Student: The site on this gammaproteobacterial transposase IS701-like DDE domain-containing protein mixes exposed hydrophobic strands with acidic and basic side chains. How can an antibody Fv cover the greasy parts while accommodating the charges?

Target: MRRKSSRTKNQLFQNLIAQAITNKVMFDYVLADNWFGSKANMVHIHKDLQKSFIIGIKSNRTLALSENDAKNGRYQQVRALELEEDVAHTVWLRGLDFPVRLLKKVQKRKRFNRNSLSCF

Starting Fv: VH: EVQLVESGGDLVKPGGSLKLSCAASGFTFSGFWMSWVRQTPDKRLEWVATISYDGSSTYYPDTVKGRFTISRDNAKNTLYLQMSSLKSEDTAMYYCTRSFEAESPKPSPFAYWGQGTSVTVSS VL: NIMMTQSPSSLAVSAGEKVTMNCKSSQSLFSSTFKTNDLAWYQQKPGQSPKLLIYWGTYRLSGVPDRFTGSGSGTDFTLTISSVQTEDLAVYYCHQYLSSSSQTFGGGTKLEIK

Folding the sequences together gives this model.
Amino acid sequence: MRRKSSRTKNQLFQNLIAQAITNKVMFDYVLADNWFGSKANMVHIHKDLQKSFIIGIKSNRTLALSENDAKNGRYQQVRALELEEDVAHTVWLRGLDFPVRLLKKVQKRKRFNRNSLSCF
Amino acid sequence: EVQLVESGGDLVKPGGSLKLSCAASGFTFSGFWMSWVRQTPDKRLEWVATISYDGSSTYYPDTVKGRFTISRDNAKNTLYLQMSSLKSEDTAMYYCTRSFEAESPKPSPFAYWGQGTSVTVSS
Amino acid sequence: NIMMTQSPSSLAVSAGEKVTMNCKSSQSLFSSTFKTNDLAWYQQKPGQSPKLLIYWGTYRLSGVPDRFTGSGSGTDFTLTISSVQTEDLAVYYCHQYLSSSSQTFGGGTKLEIK
Repeated sequence: MRRKSSRTKNQLFQNLIAQAITNKVMFDYVLADNWFGSKANMVHIHKDLQKSFIIGIKSNRTLALSENDAKNGRYQQVRALELEEDVAHTVWLRGLDFPVRLLKKVQKRKRFNRNSLSCF
Repeated sequence: EVQLVESGGDLVKPGGSLKLSCAASGFTFSGFWMSWVRQTPDKRLEWVATISYDGSSTYYPDTVKGRFTISRDNAKNTLYLQMSSLKSEDTAMYYCTRSFEAESPKPSPFAYWGQGTSVTVSS
Repeated sequence: NIMMTQSPSSLAVSAGEKVTMNCKSSQSLFSSTFKTNDLAWYQQKPGQSPKLLIYWGTYRLSGVPDRFTGSGSGTDFTLTISSVQTEDLAVYYCHQYLSSSSQTFGGGTKLEIK
């Protein structure tokens, strides 16, 4: 299997946000799915732009439940947590030095419900 | 599925005492900060008391501090408000509320509200 | 203590119109930790308990229609209903929760549908 990369999707994402700022688009937060849920994008929005976000994450993403756990490398996968719908938890995603809020949403479908996980 | 049911509201005379209860179900009670919020007859909302998820910290505005005591029994999934030295300005609908964030070290919005229990303080 | 001032105190509009209501705090509600504001909006329909609409200043609770928008930062906040429906008849309250020892509500904005 071979892989080609000429430019990361994260850099393209950040370039689009920069273009919106140049064009004077006003916004309070950035909304994106888990495809753009990288450390680089979250750090950029939080530290460089000083903005909040709603970004999806996959259930295999690792996090700590406290700052002390993060400092001591005590991480677990999001899927290992028992999460209630619409209850926010303050967590430390692996690789970030700032906390985020984790929230589970259940989308009601005709034949089944769909769960989604978002960081804020 | 989250339910908060207040009880114990009554008509009392000034200087009297009353204990309100809030029965909680449909969530892990011990994981959430709980609060009492009252609505006076003029429809103003006033925060009355907050208790941390484990009961270790309680908070009150100056208007009720020293007269009201919030408590919880996590084994019974019940929140309480002990009111004493009641005044006519304490007349209100009293709501039990649950926090939006679980086990947070800071306050969060009131995500769920009960139906309220009515307290009237009148001679 | 943080003062919360809502305006207008009441308004009446026709269904389908846009409504804007304001909430101003006597000090900043911005959290540098999360880049969000410690402000919420509640809706109270006649005969009902308040219901949370907007949290952290601008975030819509699950199930709240997208015609409701929270905006603003710091001391000045706005709730906007882009196309008012008859079921939106209610009193709307803003709420600051900056610290555990000081939580206050605005005086409310009553929305009527003519």

Tutor: The structures and binding effects we discuss are all computed, not measured. Numbering is sequential along each chain. Binder residues carry HC or LC, for heavy or light chain, and unlabelled residues are the target's. The baseline is the best design so far.

Student: What do HC F32Y, HC F100L and LC Y59R do to binding?

Tutor: They are predicted to impair it greatly. In the baseline, HC F32 touches V87, HC F100 lies against A88 and L103, and LC Y59 covers Y29, I54 and F120 while hydrogen-bonding to S52. The mutant has no reliable placement, so the cause is unresolved.

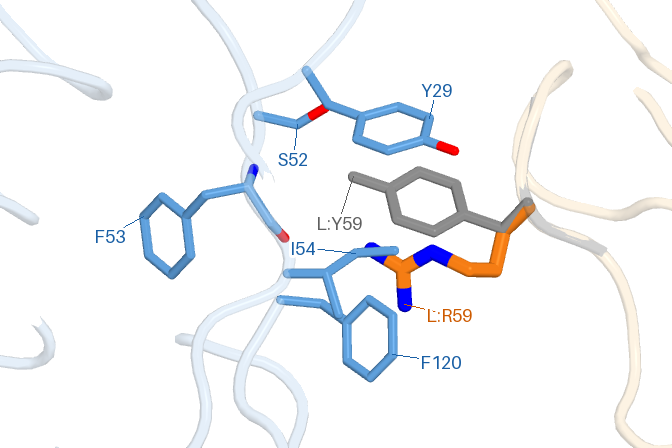
LC Y59R, overlaid on the baseline pose near Y29, I54 and F120, with the old side chain gray, the new one orange and the target blue. These views use one predicted model apiece and draw its polar contacts as dashes; the text counts only contacts that most of the models share.

Student: With HC F32L, F100L, E101D and A102E, would binding get stronger?

Tutor: No, it is expected to weaken sharply, and the docking becomes uncertain. HC F100 and HC A102 normally make backbone hydrogen bonds to A88, and HC E101 forms a salt bridge with R101. The shorter aspartate may reach poorly, though it is only one suspect.

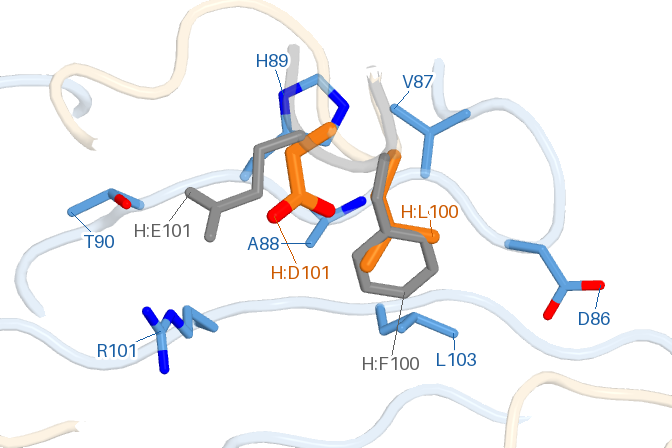
HC F100L and E101D, overlaid on the baseline pose near A88 and R101.

Student: Does the mutant with LC T33A, F34S and R60L bind less or more avidly?

Tutor: Far less avidly, by prediction, with no dependable pose. LC T33 touches P99, LC F34 spans T90, P99, V100 and R101, and LC R60 has no steady partner. Losing the ring's broad cover is a plausible cause.

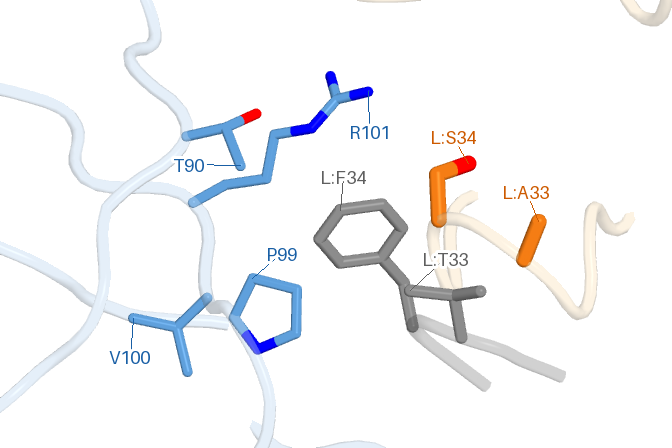
LC F34S and T33A beside T90, P99, V100 and R101.

Student: True or false: with HC F27I, F32Y and E101V plus LC Y59H, binding falls below the baseline.

Tutor: True, far below in the prediction, and the pose is unsettled. HC F27 only grazes E84, but valine cannot keep HC E101's salt bridge, and histidine offers the I54 patch a smaller ring. The change over V87 could also contribute.

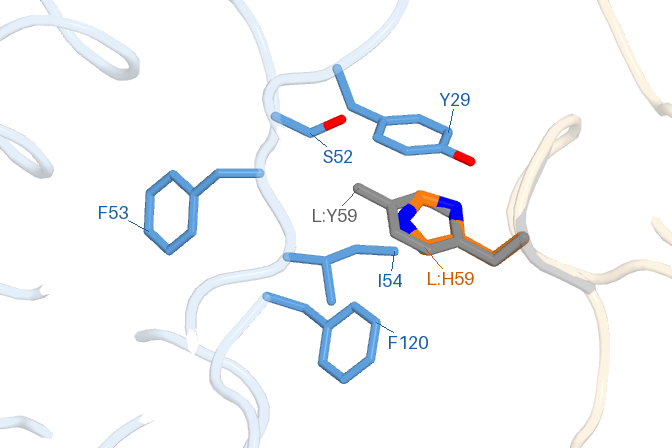
LC Y59H, overlaid on the baseline pose near Y29, I54 and F120.

Student: Explain the effect of LC S31D, T36D, T58K and Y59R.

Tutor: They enhance predicted binding, and this mutant becomes the baseline. LC position 31 had no steady contact and LC T36 hydrogen-bonded to R101; now both aspartates form salt bridges with it. LC K58 pairs with D28, which threonine only brushed. LC R59 keeps I54 and F120 but gives up Y29 and S52. Matching charges probably help, and LC Y59R, also in the first mutant, is tolerated in this company.

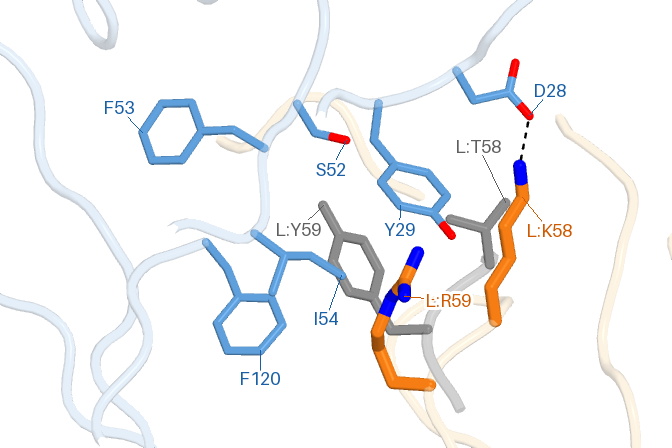
LC Y59R and T58K beside D28, Y29, I54 and F120.

Student: Would HC F100L, A102L and K106S strengthen binding?

Tutor: No, modelled binding drops steeply. Serine removes the like charge near R101, but the pose shifts: HC L100 moves to V87, HC L102 meets L65 and L81, and both backbone bonds to A88 vanish. The new contacts apparently cannot replace that anchoring.

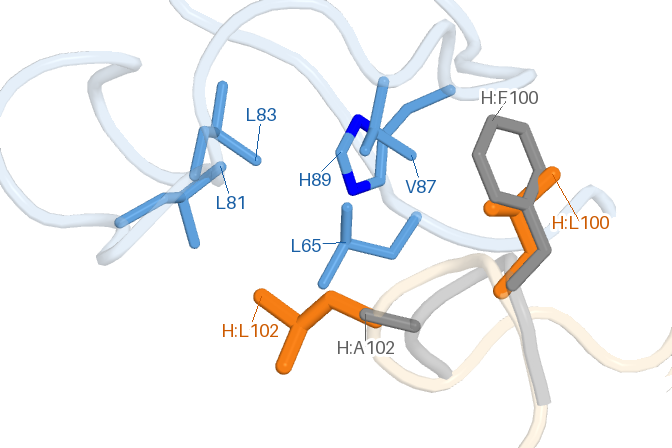
HC A102L and F100L near L65, L81 and V87, with the old binder overlaid on the new pose.

Student: Less or more avid with HC F27L, HC F100M and LC Y97F?

Tutor: More avid, as predicted, so all three enter the baseline. HC M100 keeps the backbone bond to A88 without the ring's contacts, while HC L27 and LC F97 have no steady partners. Elsewhere, HC R98 pairs with E84, LC Y55 reaches F120, and LC K58 leaves D28 for Y29, I54, F120 and S52. The benefit may be indirect, and no single substitution can claim it.

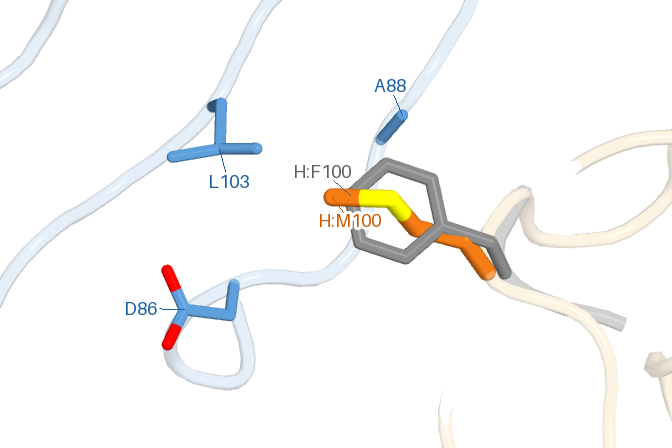
HC F100M beside D86, A88 and L103.

Student: True or false: HC M100L, E101R and K106A with LC K58S weaken binding.

Tutor: True, the predicted loss is large, and no convincing complex emerges. HC E101 bonds to T90 and pairs with R101, which would likely repel an arginine. Serine is also too short to cover LC K58's patch.

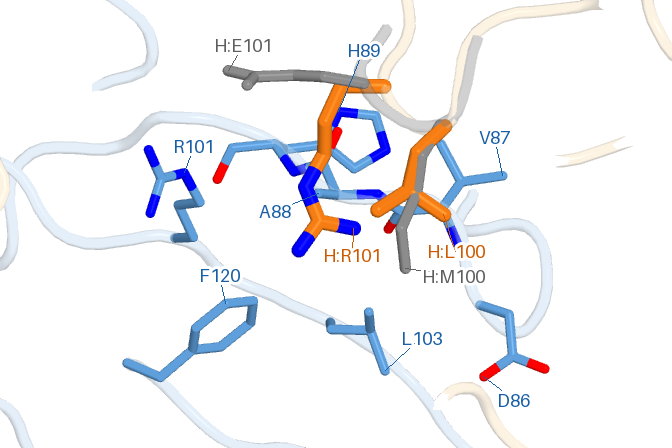
HC E101R and M100L, overlaid on the baseline pose near A88 and R101.

Student: What about HC K106L with LC K58T and R59K?

Tutor: They impair computed binding. Leucine removes a like charge near R101, but LC T58 touches only D28 and Y29, losing I54, F120 and the S52 bond. LC K59 contacts I54 and F120 but lacks arginine's bond to S118. Those losses may outweigh any relief.

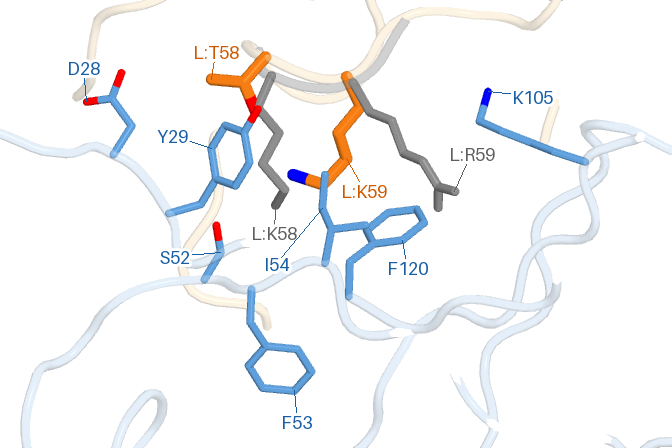
LC R59K and K58T beside D28, Y29, I54 and F120.

Student: Would binding strengthen with HC Y112L, LC D36W and LC L61A?

Tutor: No, it is predicted to weaken. LC W36 reaches Y29, S52, I54 and F120 but forfeits the R101 salt bridge. LC A61 loses D86, and HC L112 loses a glancing touch on E84. Added bulk seems not to repay these losses.

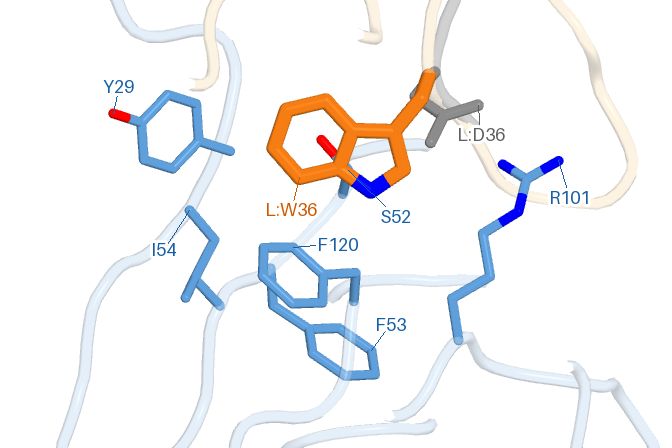
LC D36W beside Y29, I54, R101 and F120.

Student: How avid is the mutant with HC M100L, HC E101R and LC K58S?

Tutor: Much less avid than the baseline, by prediction, again without a trustworthy pose. HC K106 stays this time, so the earlier collapse does not require HC K106A. Charge reversal facing R101 remains a suspect, alongside the other two substitutions.

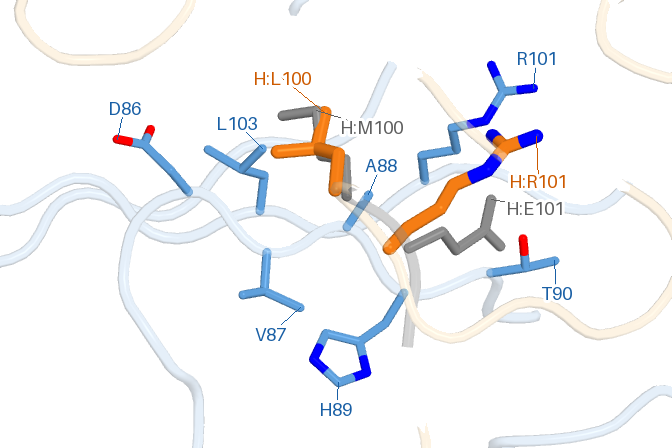
HC E101R and M100L, overlaid on the baseline pose near A88, T90 and R101.

Student: True or false: HC M100F with LC K58T and R59Y binds less well.

Tutor: True, as modelled. These reversions restore ring contacts, HC F100 with D86, A88 and L103, and LC Y59 with Y29, I54 and F120. However, the S118 bond goes, as do LC S62's bonds to E85 and K105. Those polar links may matter more than aromatic cover here.

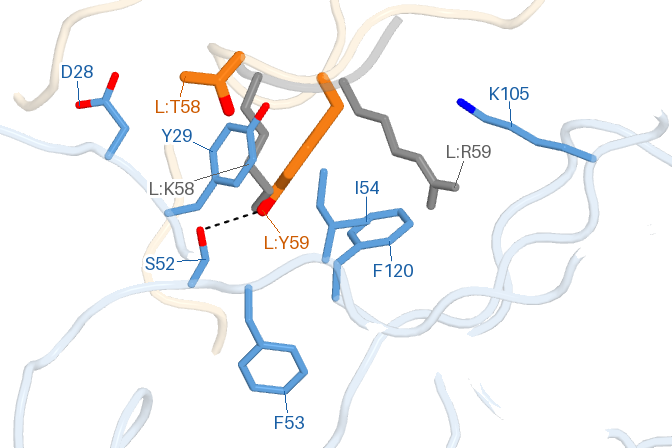
LC R59Y and K58T beside Y29, S52, I54 and F120.

Student: What follows from HC Y112T with LC T33K, F34Y and Y55I?

Tutor: Weaker predicted binding. LC K33 still touches P99, but LC Y34 loses T90 and V100, and framework residue LC I55 keeps F120 while losing L103. HC T112 no longer brushes E84, and HC E101's salt bridge disappears. Thinner coverage around R101 may be responsible.

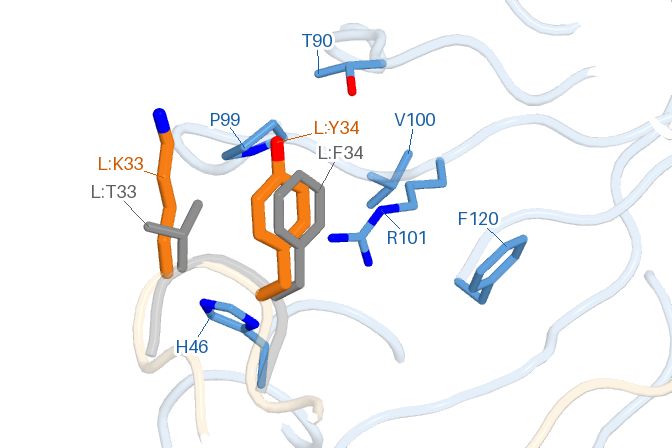
LC F34Y and T33K beside T90, P99, V100 and R101.

Student: Would LC F34N, Y55N and L61S tighten binding?

Tutor: No, it is expected to fall drastically, leaving the placement in doubt. Small polar groups replace the side chains over P99 and V100, over L103 and F120, and against D86, presumably stripping away hydrophobic contact.

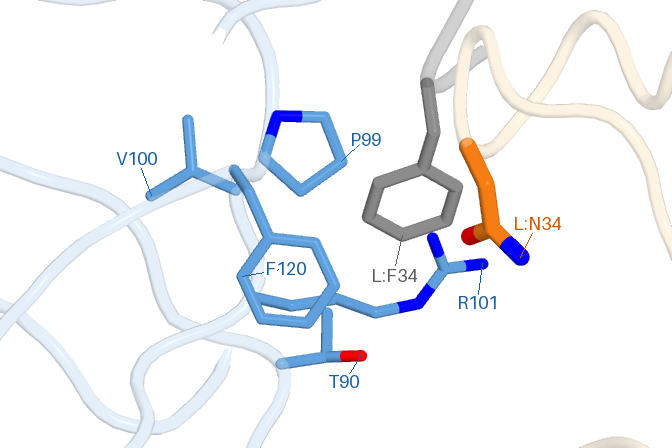
LC F34N, overlaid on the baseline pose near P99, V100 and R101.

Student: Less or more avid with LC K35W, W56P and R59W?

Tutor: Far less, in the prediction. LC W35 adds hydrogen bonds to H46, and LC W59 trades I54 and the S118 bond for contact with L103, K105, S118 and F120. But LC P56 scarcely reaches R101 and F120, where tryptophan covered both and A88. That gap, or proline's constraint on the loop, could dominate.

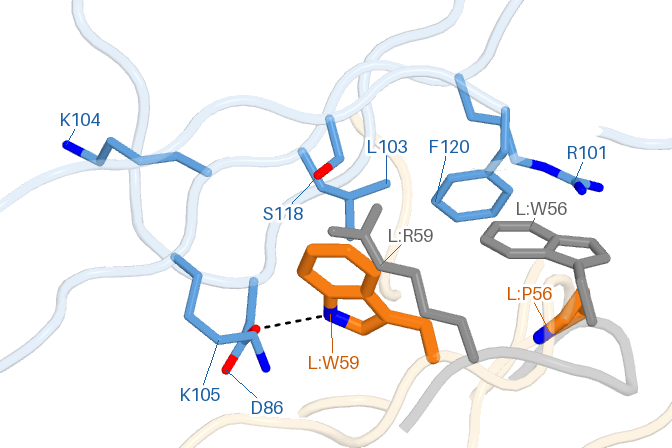
LC R59W and W56P beside R101, L103, K105 and F120.

Student: Which design is best overall?

Tutor: The one carrying HC F27L and F100M with LC S31D, T36D, T58K, Y59R and Y97F. Its predicted binding is far better than the start's, with moderate confidence in the interface.

Final Fv: VH: EVQLVESGGDLVKPGGSLKLSCAASGLTFSGFWMSWVRQTPDKRLEWVATISYDGSSTYYPDTVKGRFTISRDNAKNTLYLQMSSLKSEDTAMYYCTRSMEAESPKPSPFAYWGQGTSVTVSS VL: NIMMTQSPSSLAVSAGEKVTMNCKSSQSLFDSTFKDNDLAWYQQKPGQSPKLLIYWGKRRLSGVPDRFTGSGSGTDFTLTISSVQTEDLAVYYCHQFLSSSSQTFGGGTKLEIK

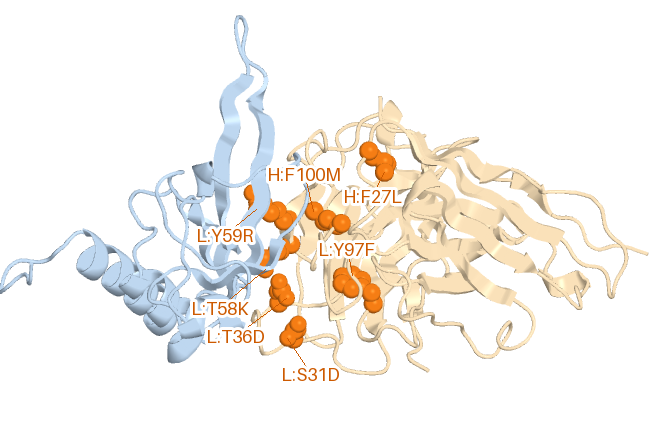
The final complex, with the target pale blue, the binder pale orange and the substituted side chains as orange spheres.

Student: So what does this target want?

Tutor: The predictions favor acidic HC E101 and LC D36 around R101, and backbone bonds from HC M100 and HC A102 to A88. They favor aromatic cover from LC F34 over P99 and V100, LC Y55 over L103, and LC W56 over F120. Long, basic LC K58 and LC R59 suit the I54 patch, with tips that bond to S52 and S118.

They disfavor removing the acids facing R101, shrinking those rings, shortening LC K58, and leucine at HC position 100. Since the substitutions always come in groups, each of these preferences is an inference.